User: The target is an HTH hxlR-type domain-containing protein from Veillonella montpellierensis.

Target sequence: MGTVKAGFQLLHGLVKLKWVPEILLALHEESKSFSHILSAIPLLSPTELNRKLKLLQQEQIIEKRKDGRYRLLCYGEDVVAICELLVDFYQRHHEKQVS

Starting minibinder: GLTKEEAIEIAEGDYDKIFEGDGSEEYEDKMYQKLFERVEKLMNYLAVNKPNSSEYKELYKKYIALENGEIKDPDEKSRIAWRLILSQKELIKQ

This is the structural model for those sequences.
Amino acid sequence: MGTVKAGFQLLHGLVKLKWVPEILLALHEESKSFSHILSAIPLLSPTELNRKLKLLQQEQIIEKRKDGRYRLLCYGEDVVAICELLVDFYQRHHEKQVS
Amino acid sequence: GLTKEEAIEIAEGDYDKIFEGDGSEEYEDKMYQKLFERVEKLMNYLAVNKPNSSEYKELYKKYIALENGEIKDPDEKSRIAWRLILSQKELIKQ
């Protein structure tokens, strides 16, 4: 029970940050350079992305490869997998009420 | 002034090199200055080559807001500068 709440708080603390879910999903699709991530997320600023990429690298969620492209590490893949389950849960239990 | 081909080269430059950084405030300011230098060069090209375009006039307003220091938020500054370059590129290619 305490571990479930701690797990939710860990996940929420990351995905509540602006642009973080979008960045992780973009990298899940394929590894991307900085400018490619910007193209995938039109309202994202270079300054915001720079800060988020620093944070995500510090937390070992992503890494920058030698070719300059960013990729998800295991932690990042696990976060995306949970987010995809949340999307599925939402679609199964809420979508019937949307018009 | 710049030829159309030279303006396109500036607009399509290797921005990943400009964006490489460590997330520090010092780096973010240098990144912005490099972006703004390109915005300025492309704006000068458009001023000569498309002065009557409504798109140019709209871009010019945003450029002046940056130049005059009216926008202080680093996130907004870099967003506007980057989006200006993208829009300038589109207008140059027309």

All structures and binding outcomes here are computed predictions, and none has been measured.

What does D16->L + R83->Y do to the binder?

Advisor: Predicted affinity decreases sharply. D16 hydrogen-bonds to target S33 and S35 and the backbone of F34 and S35, while R83 bonds to the backbone of target P42. Leucine cannot make such bonds, but the variant has no reliable pose, and neither substitution can be blamed alone.

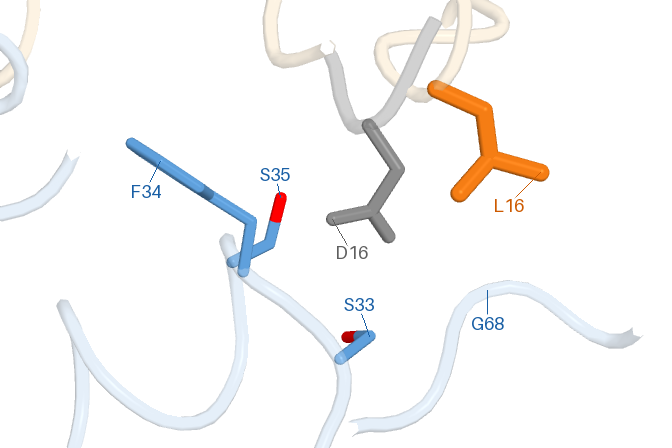
D16->L near target S33, F34 and S35, with the old side chain gray, the new one orange and target residues blue. Only one of the repeated predictions is pictured each time, with dashes for its possible hydrogen bonds; a bond that most other predictions lack is treated as absent in the text.

User: What about D22->E?

Advisor: It is a poorer predicted binder. Loop residue D22 only grazes target N50 and K54. Glutamate keeps the charge and adds length, but with the variant's placement uncertain, the contacts offer no explanation.

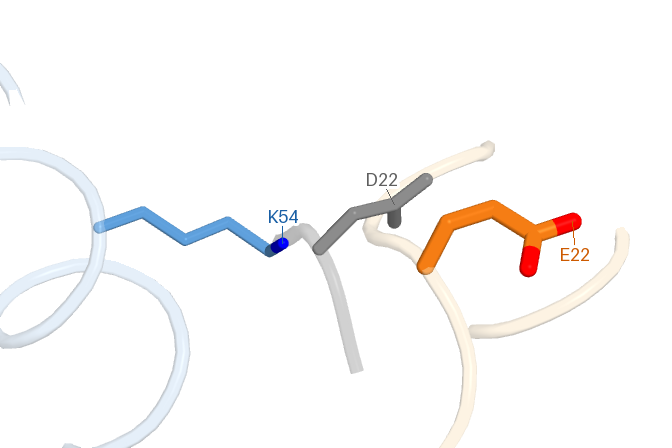
D22->E beside target K54.

User: And D16->H + S24->N?

Advisor: The modelled interface deteriorates, leaving no dependable pose. Loop residue S24 has no steady target contact, so suspicion falls on position 16, where histidine may not reproduce aspartate's hydrogen bonds.

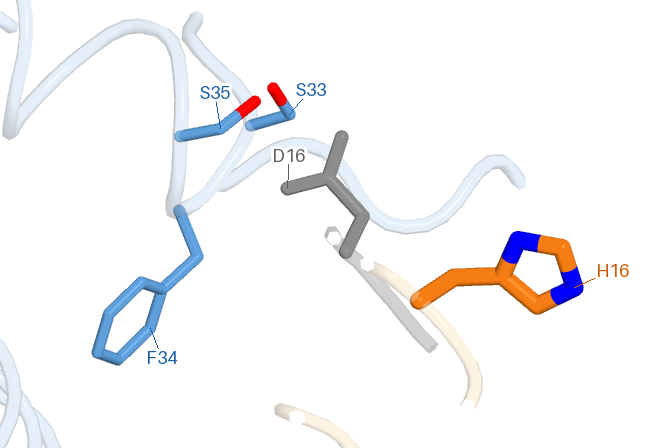
D16->H laid onto the incumbent's pose, near target S33, F34 and S35.

User: How does F19->N + Y27->D fare?

Advisor: Predicted affinity is about unchanged. F19, in helix 2, rests against target F34, S35, L38 and P46; asparagine keeps only F34 but hydrogen-bonds to target Y70. Position 27 loses its contact with target N50, which binder M31 picks up. Gains may offset losses, and the starting design remains the incumbent.

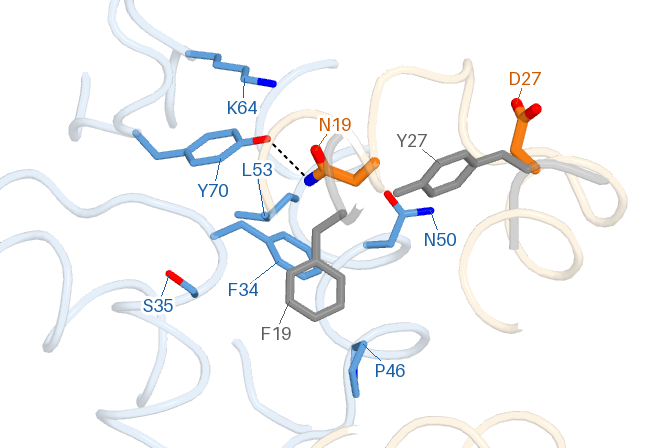
F19->N + Y27->D with target F34, P46, N50 and Y70.

User: What happens with R79->K + R83->M?

Advisor: The modelled interface holds roughly level, so the incumbent stays. Lysine lies against target L43 and S45 but lacks arginine's salt bridge to E48 and bond to the L43 backbone. Methionine gives up the bond to target P42. These helix 5 arginines appear replaceable, though a new bond from binder G21 to target N50 may compensate.

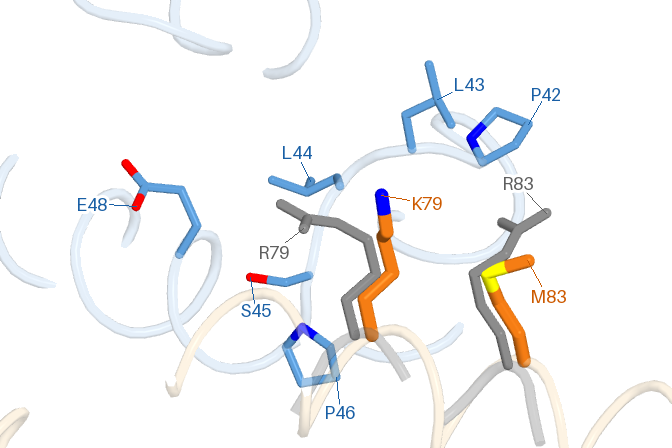
R79->K + R83->M along target P42, L43, S45 and E48.

User: What does P74->K do?

Advisor: Predicted affinity increases, and this becomes the incumbent. Both proline and lysine merely brush target T47, but neighboring binder D75 gains a hydrogen bond to it. Removing the rigid proline may let this end of helix 5 settle more favorably.

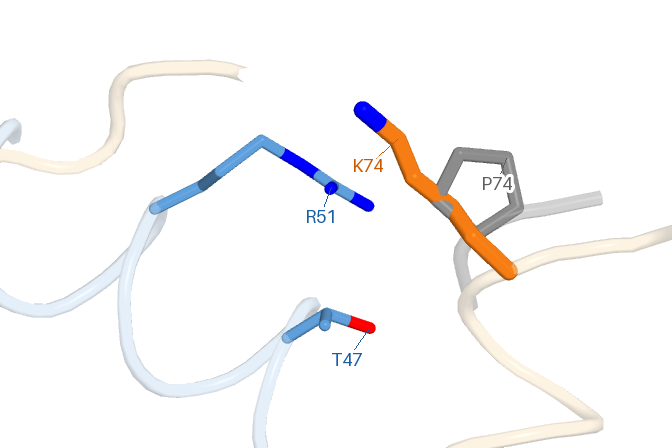
P74->K near target T47 and R51.

User: Next, F19->W + G21->H?

Advisor: The pair is predicted to destabilize the complex strongly. Tryptophan keeps target F34 and P46 but loses S35 and L38, and histidine, like glycine, hardly reaches N50. Binder E20 loses its salt bridge to target K64, and D75 and S78 each lose a bond to target T47. Added bulk at either position may displace the binder.

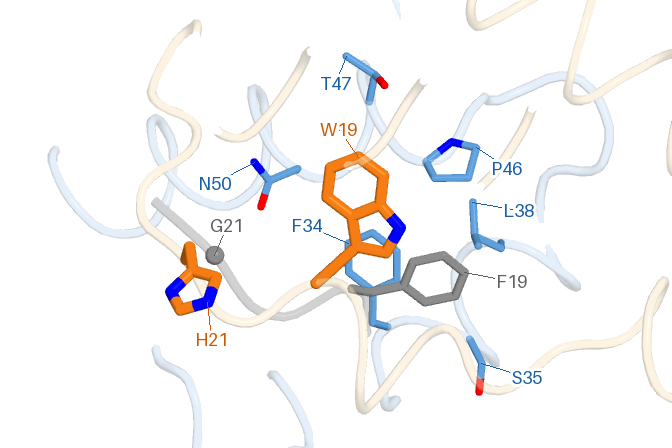
F19->W + G21->H among target F34, L38, P46 and N50.

User: How about S78->M + R79->Q?

Advisor: This is a much poorer predicted binder, with no trustworthy pose. S78 hydrogen-bonds to the side chain and backbone of target T47, which methionine is ill suited to do. Glutamine cannot keep R79's salt bridge to target E48, but that bridge seemed dispensable earlier, making serine the likelier loss.

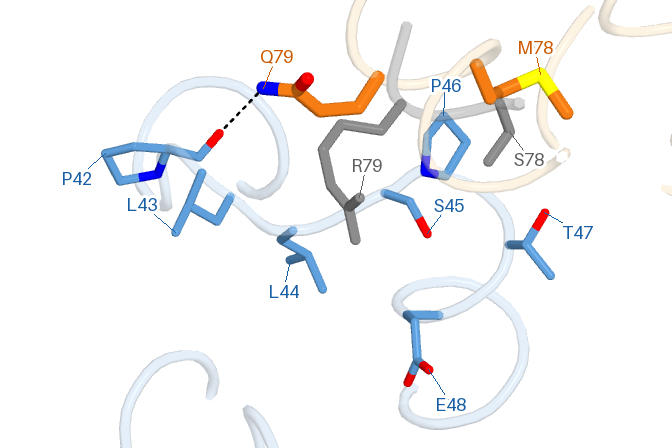
S78->M + R79->Q facing target S45, P46, T47 and E48.

User: What follows from E20->Q?

Advisor: There is little change in predicted affinity, and it is not carried forward. The loop glutamate's salt bridge to target K64 becomes a faint contact, suggesting that this charge pair contributes little by itself.

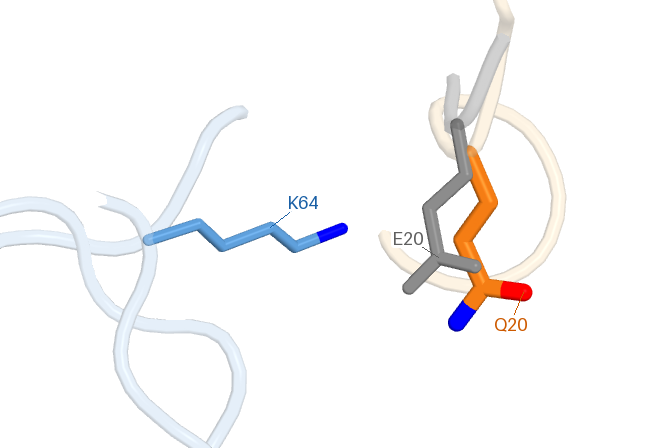
E20->Q beside target K64.

User: And K74->D + R83->S?

Advisor: Predicted affinity decreases. Aspartate only skims target T47 and R51, and serine loses arginine's light touch on P42. Binder D75 loses its bond to target T47 and its contact with E48. An extra negative charge next to D75 may unsettle it, though the two substitutions are not separated.

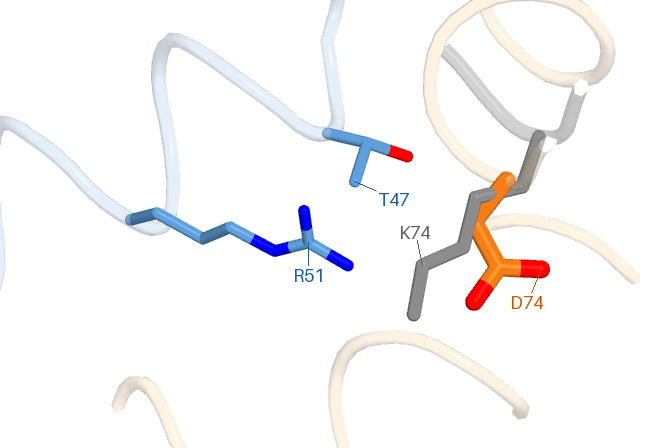
K74->D near target T47 and R51.

User: What does S78->Y give?

Advisor: A poorer predicted binder. Tyrosine lies against target P46 and T47 but makes neither of serine's hydrogen bonds, and binder E28 loses its salt bridge to target R51. Despite gains elsewhere, this close approach seems to suit a small hydroxyl side chain.

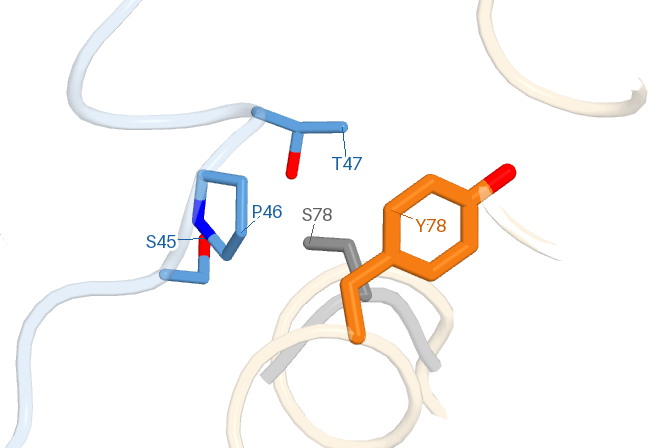
S78->Y against target S45, P46 and T47.

User: How does F19->Y compare?

Advisor: The modelled interface deteriorates. Like tryptophan, tyrosine keeps target F34 and P46 while losing S35 and L38, and the bond from binder D75 to target T47 disappears. This largely nonpolar patch may have no room for a side chain bigger than phenylalanine.

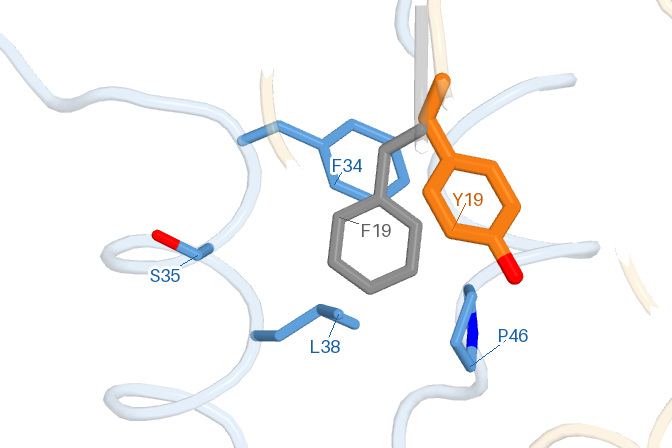
F19->Y with target F34, S35, L38 and P46.

User: What about G21->I?

Advisor: Predicted affinity falls steeply. Glycine scarcely meets target N50, whereas isoleucine reaches F34, L53 and Y70. Yet binder E20 and W82 lose their contacts with target K64 and S35, respectively. The loop may need glycine's small size or backbone freedom more than extra packing.

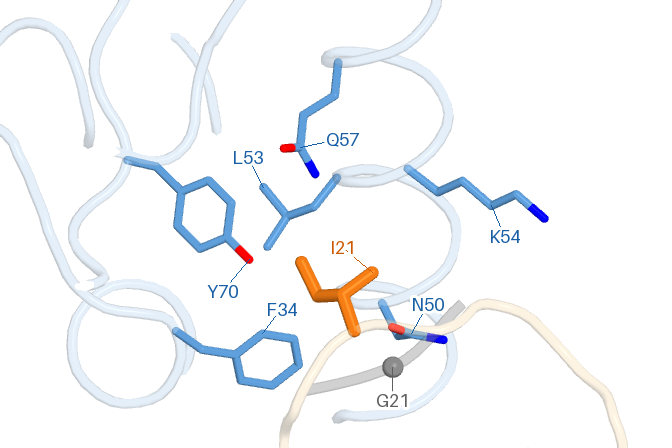
G21->I among target F34, N50, L53 and Y70.

User: And D75->L?

Advisor: The complex is predicted to be greatly destabilized, and its pose is uncertain. D75 hydrogen-bonds to target T47 and forms a salt bridge with R51. Leucine can do neither, which probably outweighs any relief of repulsion from nearby target E48.

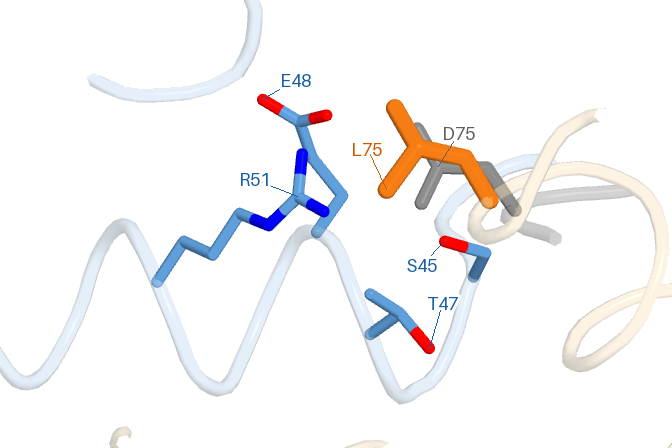
D75->L near target T47, E48 and R51.

User: What is the effect of D16->A?

Advisor: The modelled interface deteriorates severely. Alanine makes no steady target contact, so all of aspartate's bonds to target S33, F34 and S35 vanish. As a lone substitution, it supports the idea that D16 anchors helix 2.

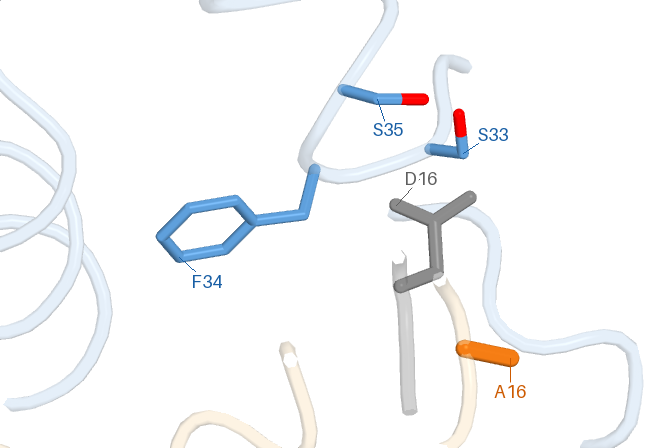
D16->A beside target S33, F34 and S35.

User: How does D75->T turn out?

Advisor: It is a far poorer predicted binder. Threonine still touches target E48 but loses both the T47 bond and the R51 salt bridge. Polarity alone appears insufficient here, pointing to the carboxylate.

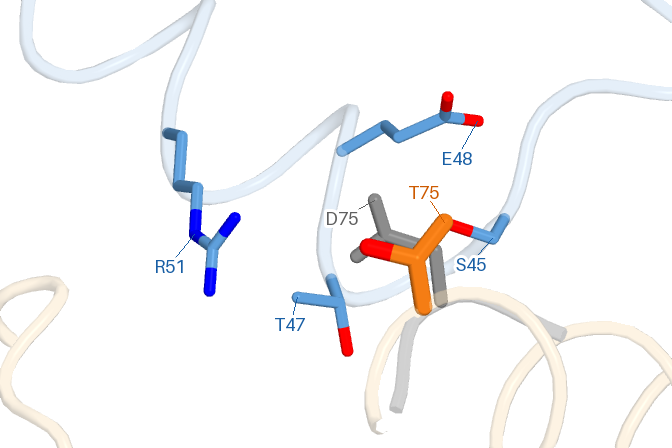
D75->T near target T47, E48 and R51.

User: What about F19->M + M43->E?

Advisor: The modelled interface improves, making this the new incumbent. Methionine retains target F34, L38 and P46, and its backbone bonds to N50. In the adjoining binder loop, E20 gains contact with target F34 and a bond to Y70, and G21's backbone bonds to target N50. Binder position 43, in helix 3, has no steady target contact either way. Flexible methionine may let the loop draw closer, but neither substitution is isolated.

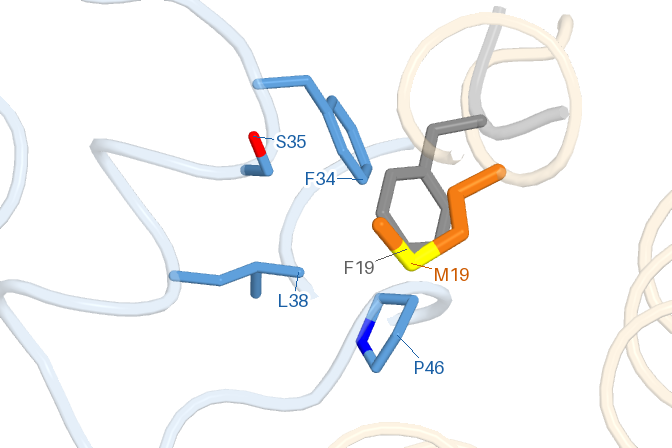
F19->M with target F34, S35, L38 and P46.

User: What does E67->K do?

Advisor: Predicted affinity decreases greatly. Neither residue at this helix 4 position steadily touches the target, so direct contacts do not explain it. Binder D75 loses its contacts with target T47 and E48, perhaps an indirect effect of reversing the charge.

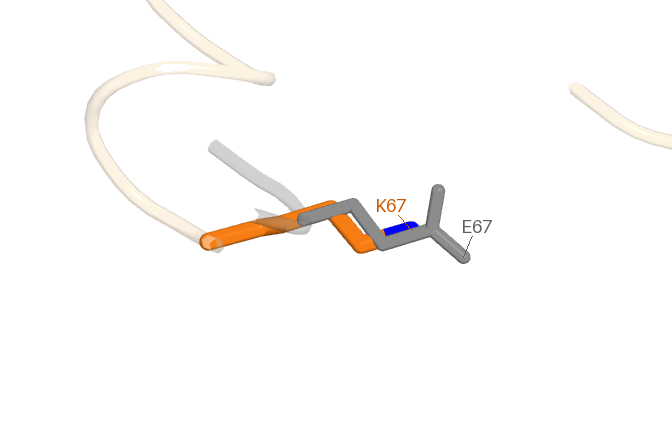
E67->K, with no target residue close enough to be drawn.

User: And D16->A + E20->D?

Advisor: The pair is predicted to destabilize the complex heavily, and no pose is reliable. Alanine cannot make D16's hydrogen bonds, and the shorter aspartate may fall short of E20's target partners F34, K64 and Y70. Since D16->A was already very costly alone, the effect of E20->D remains unknown.

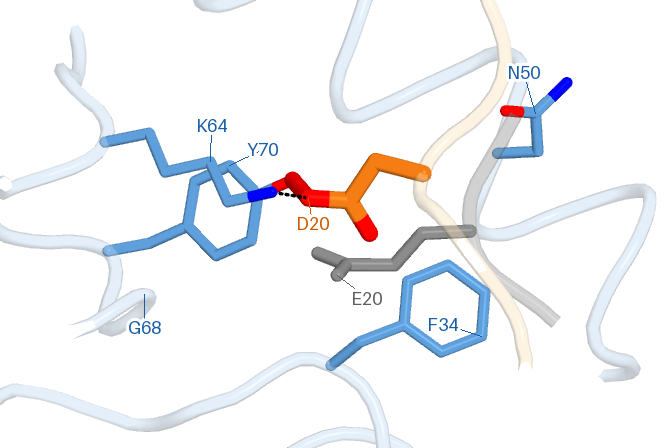
E20->D near target F34, K64 and Y70.

User: Which design is best overall, and what does this target want?

Advisor: The best carries P74->K + F19->M + M43->E and is a far better predicted binder than the start, with a confidently modelled interface.

Final sequence: GLTKEEAIEIAEGDYDKIMEGDGSEEYEDKMYQKLFERVEKLENYLAVNKPNSSEYKELYKKYIALENGEIKDKDEKSRIAWRLILSQKELIKQ

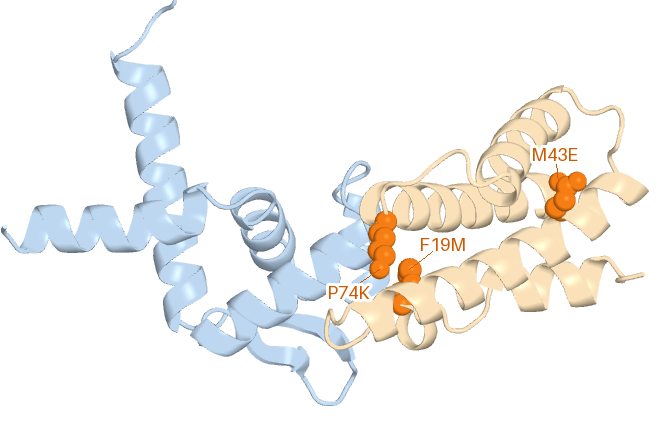
The final complex, with the target pale blue, the binder pale orange and side chains that differ from the start as orange spheres.

The predictions favor three small polar anchors on the binder: D16 bonding to target S33 and S35, D75 pairing with target T47 and R51, and S78 bonding to target T47. Between them, the nonpolar target patch of F34, L38 and P46 appears to suit a moderate, flexible side chain such as M19, with binder M31 and W82 also covering parts of it.

They also favor glycine at binder position 21, whose backbone meets target N50, and lysine over proline at 74. The charge at 20 and the arginines at 79 and 83 look more negotiable. They disfavor replacing the anchors, adding bulk at 21 or 78, rings larger than phenylalanine at 19, and lysine at 67, even though it lies away from the interface.